Designing a minibinder against a bacterial DUF7716 protein

The target was a bacterial DUF7716 domain-containing protein, possibly just one domain of it.

Target sequence: MNLDKFYRRKISISEVIDCARLFNDDDTDKFAKFPYIYISSDEDESILDLETVCYLDNGPKIMDGKEVFPDFVNENGLDILCSGDVFMDVYDDLDERYPNFTKDQFIDALNYYMDNDDYIEF

Its site was largely acidic, with Asp85, Asp89 and Asp92 on helix, Asp117 in a loop and Glu67 on a strand. Ile62, Val86, Tyr113 and Met114 offered nonpolar surface.

The starting binder had 64 residues and faced the site with its first and third helices.

Starting sequence: MEKVLERALREMYFDLLDFGISEEEAERLIDETYEEAIAKKFKKPKAMEEYLRKTAVEIIKAAQ

The two are predicted to dock like this:
């Protein structure tokens, strides 16, 4: 699994879903974590679509008694859109219950989960 | 949210151990943090994750 080439550059949520498929299909490292997804602080995150521009990077760490974000995130005025855990929880649920789900179904499920803390039912 | 909460608490636990907090104290702090998180009735997973990260920061500051 080689998601590093997608880090720290403009990508769409559609492309992040492709990354999630690669991550899910690669079970060689069970301790691997899906990256955090960031969005510009200026963007409206209330409703996401497949063309929403975002960025992948490592999550925040706790260092010296404070929360530390990656330099790229700070330098580019980014905020957390979604943790890798949340993104992959939605992915795993759809993969289990609706294994041929479309990207349109995924984005509906992600928006629903982020607003309702529940898995969507189609 | 339960799965996300469990993973976030597990990360917090290991952050506390890495800082040097004992296993017994870290377990107690995680149990207390779980109870507090449930009581807050977060509606959005992102808000819960942010709360847990800030709680971990505060615990570590107090132990310094």
């Amino acid at each position: 699994m080689n998601l590093d080439k997608f880090y720290r550059r403009k990508i769409s949520i559609s492309e992040v879903i492709d990354c999630a498929r690669l991550f899910n299909d690669d079970d060689t490292d069970k301790f691997a974590k899906f990256p955090y997804i960031y969005i510009s602080s200026d963007e409206d995150e209330s409703i996401l679509d497949l063309e929403t521009v975002c960025y992948l990077d490592n999550g925040p760490k706790i260092m010296d008694g404070k929360e530390v974000f990656p330099d790229f995130v700070n330098e580019n005025g980014l905020d957390i859109l979604c943790s890798g855990d949340v993104f992959m929880d939605v992915y795993d649920d759809l993969d289990e219950r609706y294994p041929n789900f479309t990207k349109d179904q995924f984005i509906d499920a992600l928006n629903y989960y982020m607003d309702n803390d529940d898995y969507i039912e189609f | 949210m339960e799965k996300v909460l469990e993973r976030a608490l597990r990360e917090m636990y290991f952050d506390l151990l890495d800082f040097g907090i004992s296993e017994e104290e870290a377990e107690r702090l995680i149990d207390e943090t779980y109870e507090e998180a449930i009581a807050k009735k977060f509606k959005k997973p992102k808000a819960m994750e942010e709360y847990l990260r800030k709680t971990a920061v505060e615990i570590i500051k107090a132990a310094q």

Nothing was measured in the lab, so every structure and outcome here came from computational prediction. All substitutions were in the binder. Each variant was built on the best design so far, compared with it, and carried forward only if it did better.

1. V4A+V57I+K61R made predicted binding much weaker. Val4 in helix 1 had rested on the target's Val86, while in helix 3 Val57 had met target Ile62, Lys66 and Glu67, and Lys61 had met target Gly65. The model could not place the variant reliably, but resizing both valines may have spoiled their fit.

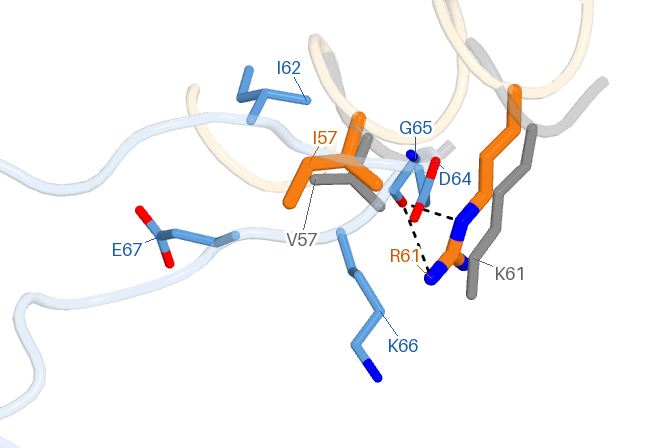
V57I and K61R near target Ile62, Gly65 and Glu67, with old side chains gray, new ones orange and target residues blue. Only one of the repeated predictions is pictured each time, with dashes for its possible hydrogen bonds; the description keeps to bonds found in a majority of the models.

2. With K54Q+K61R, computed binding went down. Both sat in helix 3, where Lys54 had no steady partner and Lys61 lay against the target's Gly65. No dependable pose emerged, and those sparse contacts did not explain the loss.

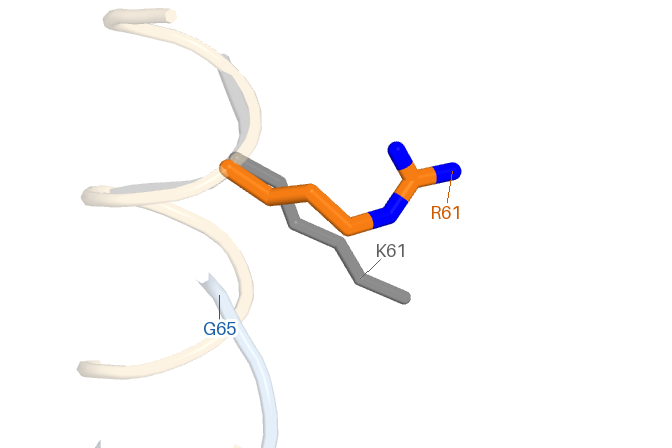
K61R beside target Gly65, with the variant laid onto the earlier pose.

3. E11K+V57L lowered predicted affinity. Glu11 in helix 1 had formed a salt bridge with the target's Lys33, though it also lay near target Asp85. The pose became uncertain. Lysine could not keep that bridge, and leucine may have fitted differently against target Ile62.

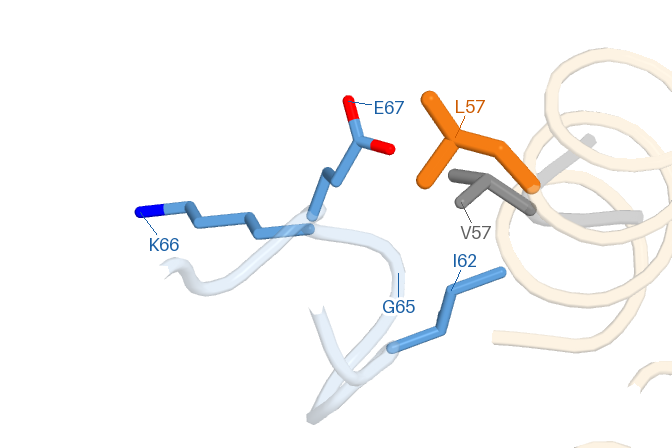
V57L with target Ile62, Gly65, Lys66 and Glu67.

4. M1Y+R53Y was far less likely to bind, by the model. The backbone of Met1 had hydrogen-bonded to the target's Asp117, and Arg53 in helix 3 had touched target Pro60 and paired with Glu67. The variant found no clear placement, perhaps because tyrosine had no charge to offer that glutamate.

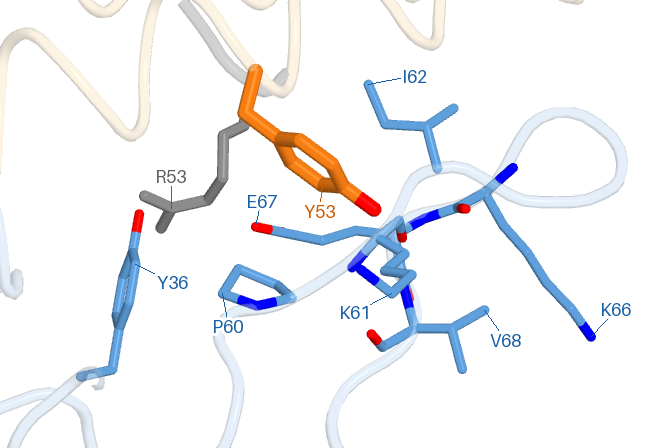
R53Y overlaid on the earlier pose, among target Tyr36, Pro60, Ile62 and Glu67.

5. Predicted binding was weaker for V4I+E50K+K61A, and its pose was unresolved. Isoleucine added bulk where Val4 had met the target's Val86, and alanine removed most of the side chain that had reached target Gly65. Glu50 in helix 3 had no regular contact. The effects could not be separated.

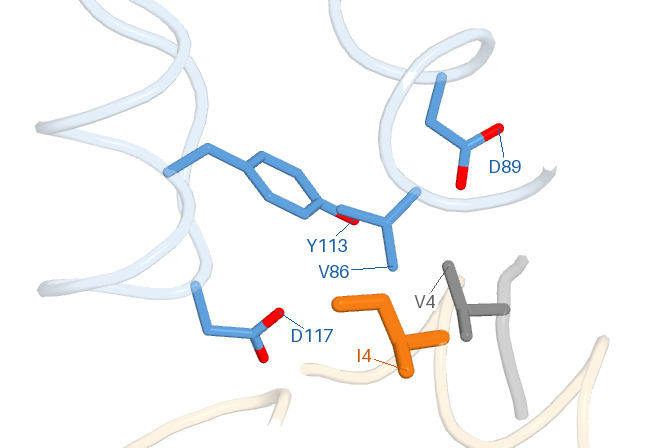
V4I with target Val86, Asp89, Tyr113 and Asp117.

6. P45W+V57G sent computed binding sharply down. Pro45, at the start of helix 3, had nestled against the target's Tyr113, Met114 and Asp117. No reliable complex was predicted. Tryptophan may have been too large there, while glycine removed the side chain facing target Ile62 and could have loosened the helix.

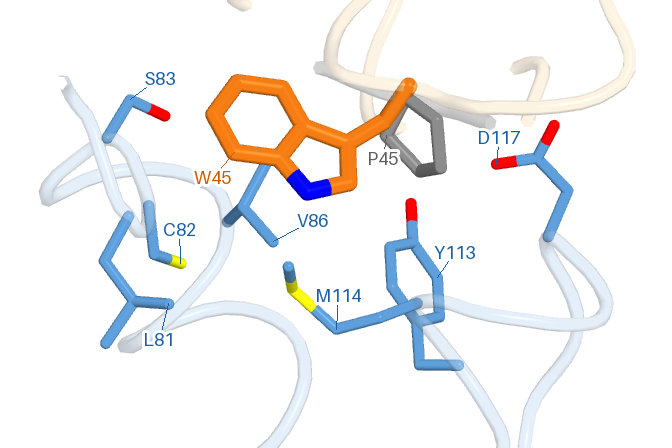
P45W near target Val86, Tyr113, Met114 and Asp117.

7. E49Q+L52I was expected to hurt binding. In helix 3, Glu49 had hydrogen-bonded to the target's Ser83, close to the like charge of Asp85, whereas Leu52 had no lasting contact. Glutamine should have eased that repulsion, yet the pose was uncertain. The carboxylate may have been the better partner for the serine.

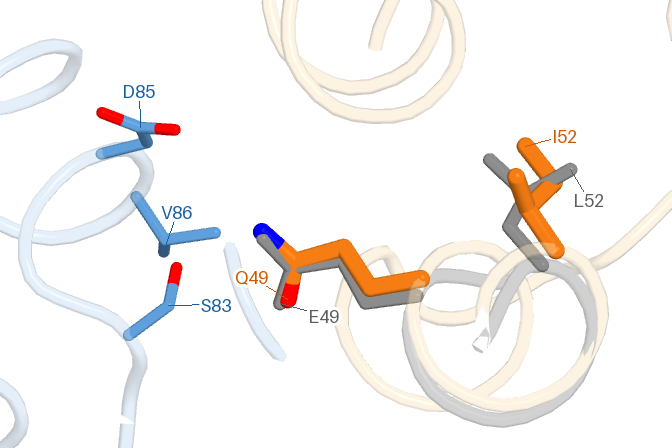
E49Q and L52I on the earlier pose, with target Ser83, Asp85 and Val86.

8. Predicted affinity was much lower with K43H+R53K. Lys43, in the loop before helix 3, had only grazed the target's Asp115, Asn116 and Asp117. Lysine at 53 kept the positive charge, but the model could not settle on a pose. Arginine's reach and broad guanidinium group may have mattered at target Glu67.

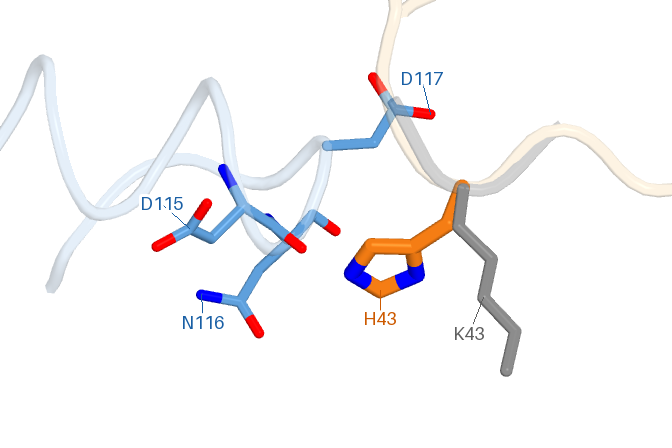
K43H laid onto the earlier pose, beside target Asp115, Asn116 and Asp117.

9. E11N+K43S+K46R weakened predicted binding and left the placement in doubt. Asparagine could not reproduce Glu11's salt bridge to the target's Lys33, and serine shortened a marginal loop contact. Lys46 in helix 3 had paired with target Glu45 and hydrogen-bonded to the backbone of Ile80, an arrangement arginine may not have matched.

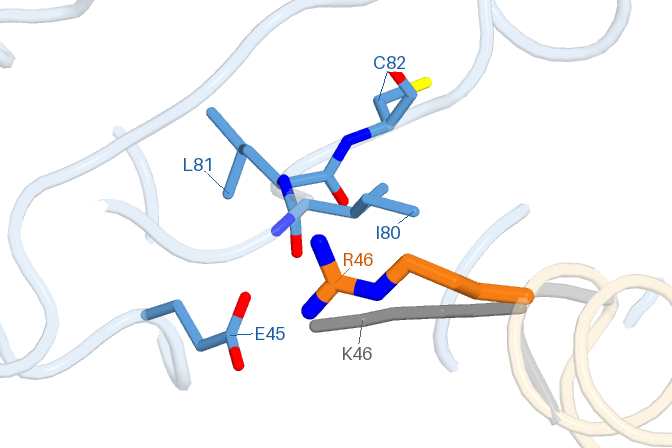
K46R near target Glu45 and Ile80, superposed on the earlier pose.

10. R7N+D15N+K41G raised computed binding and became the best design so far. In helix 1, position 7 traded a salt bridge with the target's Asp89 for a hydrogen bond to Asp85, and Asn15 packed on target Ile62, which aspartate had only brushed. Gly41, in a loop, stayed off the interface. The pose shifted: Met1's backbone left target Asp117 for Asp89 and Tyr119, and Lys46 lost target Glu45. Neutral amides plausibly suited these spots, but no substitution was isolated.

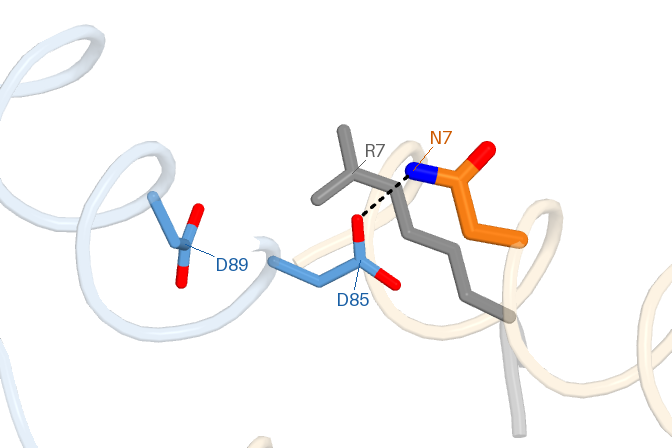
R7N with target Asp85 and Asp89.

11. N7D+K46Q made the design less likely to bind, by the model. Asp7 lost the hydrogen bond to the target's Asp85 and put a negative charge beside it, probably causing repulsion. Lys46 had come to lie on target Met114 and Asp117, but glutamine kept only Met114. Met1 also lost its backbone hydrogen bonds.

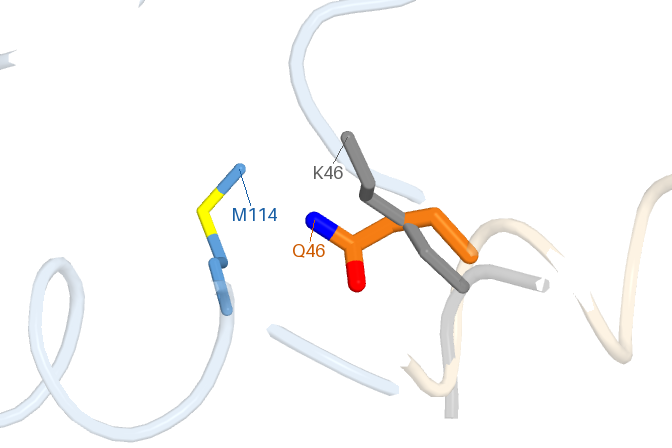
K46Q beside target Met114, with the old binder laid onto the new pose.

12. Computed binding fell steeply with K44F+R53K. Lys44, in the loop, had rested on the target's Asp117, a poor partner for phenylalanine, and Arg53 had still bridged to target Glu67. There was no trustworthy pose. This second large loss involving R53K strengthened the case for arginine without proving it.

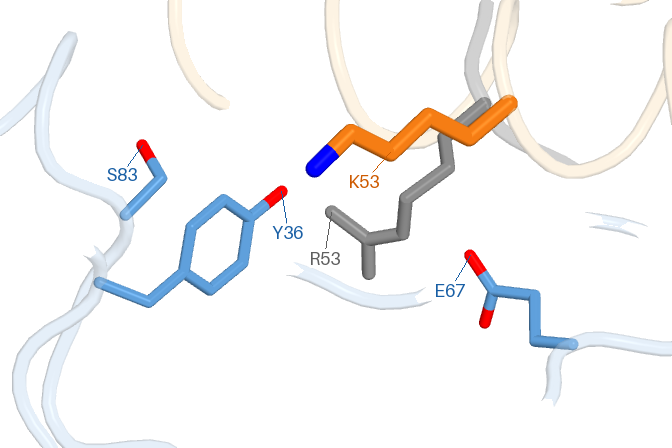
R53K placed on the earlier pose, with target Tyr36, Glu67 and Ser83.

13. K3R+K61R made predicted binding much stronger, and both were carried forward. Lys3 in helix 1 had scarcely reached the target's Asp92, whereas arginine formed a salt bridge with it and lay against Met88. Arg61 only skimmed target Gly65. The contacts pointed to Arg3 as the likelier cause, though it was not tested alone.

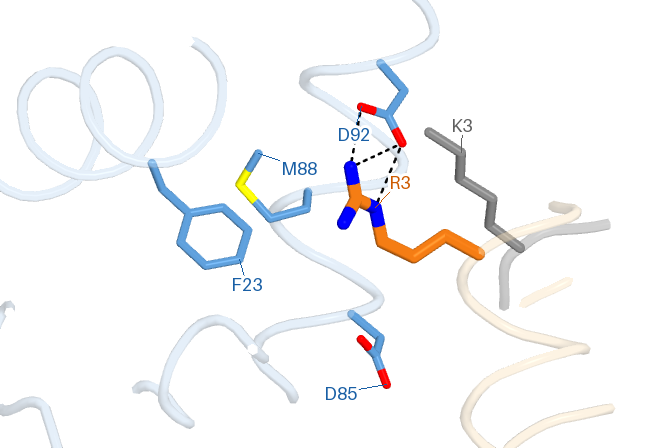
K3R with target Phe23, Asp85, Met88 and Asp92.

14. R3K+A56K+I60L gave much lower predicted affinity and no firm pose. Returning to lysine presumably gave up arginine's hold on the target's Met88 and Asp92. In helix 3, Ile60 had packed on target Ile62 and Ala56 had just touched it, so a long, charged side chain at 56 may have crowded this nonpolar contact.

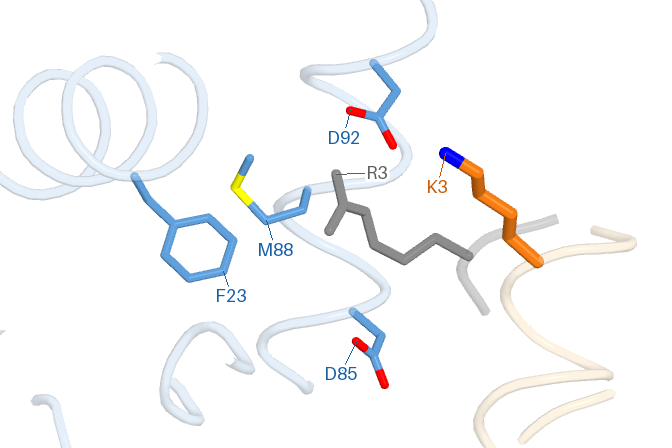
R3K on the earlier pose, near target Met88 and Asp92.

15. R3V+N15R+A56K was expected to hurt binding badly. Valine could not form Arg3's salt bridge to the target's Asp92, and the other substitutions put bulky cations at positions that had faced target Ile62. The placement was unreliable. Like the previous variant, this one combined losing Arg3 with A56K, so their effects remained entangled.

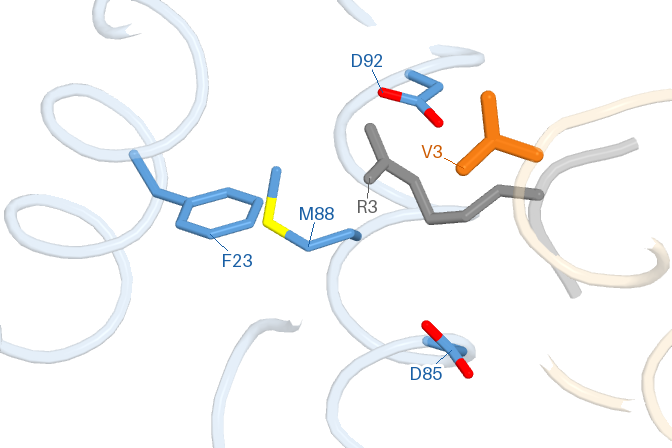
R3V overlaid on the earlier pose, with target Met88 and Asp92.

16. For P45V+K46Q, computed binding went down. Val45 kept proline's contact with the target's Tyr113 and added packing and a backbone hydrogen bond to Asp117. Gln46 kept target Met114 and bonded to the backbone of Leu81, but lost Tyr113 and Asp117. Arg3 gained target Asp89 but left Met88, and Met1's backbone bonds disappeared. The new contacts apparently did not repay the losses.

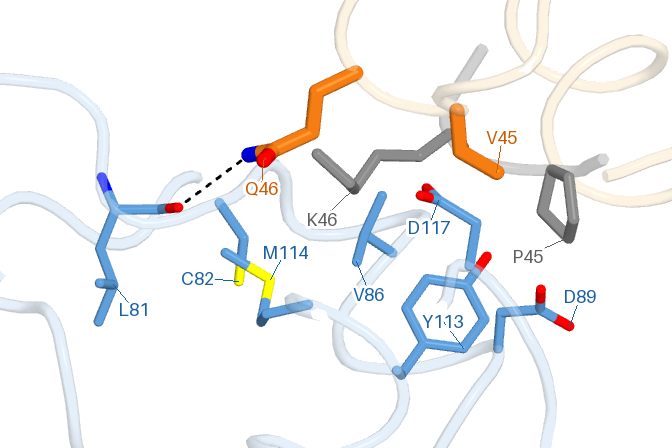
P45V and K46Q among target Leu81, Tyr113, Met114 and Asp117.

17. I38M+E49Q was much less likely to bind, by the model, which found no convincing pose. Ile38 in helix 2 had no steady target contact, so any effect there was probably through the fold. Replacing Glu49 again accompanied a loss, consistent with its hydrogen bond to the target's Ser83 outweighing repulsion from Asp85.

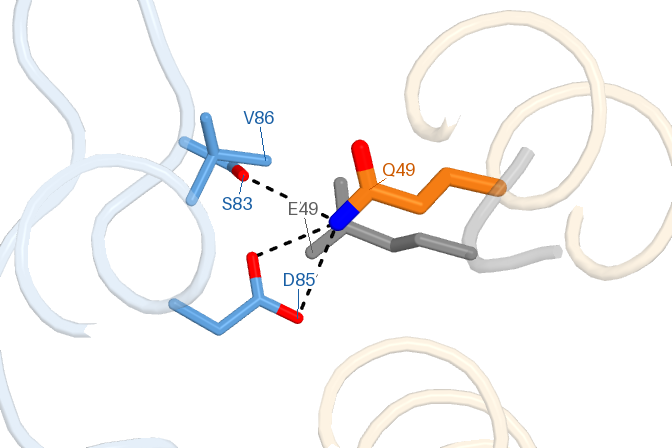
E49Q with target Ser83, Asp85 and Val86.

18. Predicted affinity was higher with A8S+K54Q, and both were kept. Ser8 in helix 1 made a glancing contact with the target's Asp85, Gln54 stayed clear of the interface, and Lys44 lost a salt bridge to target Asp118. These contacts did not explain the gain, and K54Q had also appeared in a losing variant.

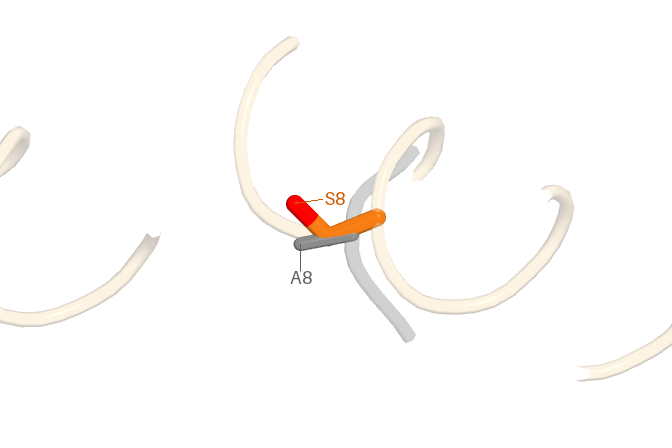
A8S, with no target residue close enough to be drawn.

Variant 18 was the best design overall, carrying K3R+R7N+A8S+D15N+K41G+K54Q+K61R. Its predicted binding was much stronger than the starting design's, and its interface was modelled with confidence.

Final sequence: MERVLENSLREMYFNLLDFGISEEEAERLIDETYEEAIAKGFKKPKAMEEYLRQTAVEIIRAAQ

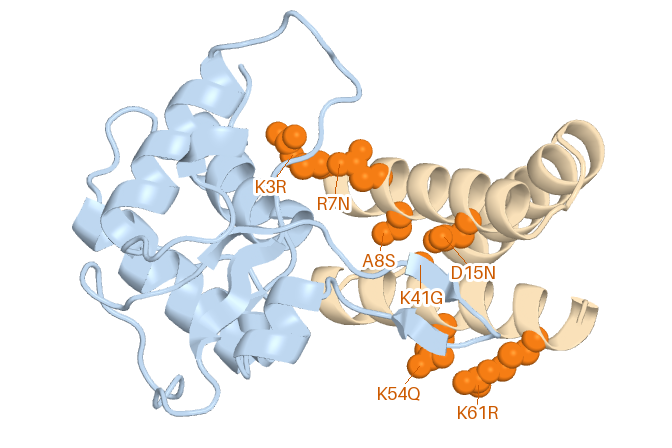
The final complex, with the target pale blue, the binder pale orange and side chains that differ from the start as orange spheres.

The predictions favored a binder that met this target's acids with particular side chains. In helix 1, that meant arginine at 3 for target Asp92 and Met88, a neutral asparagine at 7 for Asp85, and glutamate at 11 for Lys33, with valine retained at 4. In helix 3, they favored Pro45 and Lys46 against the target's Tyr113, Met114 and Asp117, Glu49 for its Ser83, and Arg53 for its Glu67. The target's Ile62 was best served by uncharged neighbors, the binder's Asn15, Val57 and Ile60.

The predictions argued against aspartate at 7, aromatics at 44, 45 or 53, bulky cations near target Ile62, and even conservative swaps such as R53K or E49Q. Because every variant combined substitutions, each of these preferences remained an inference.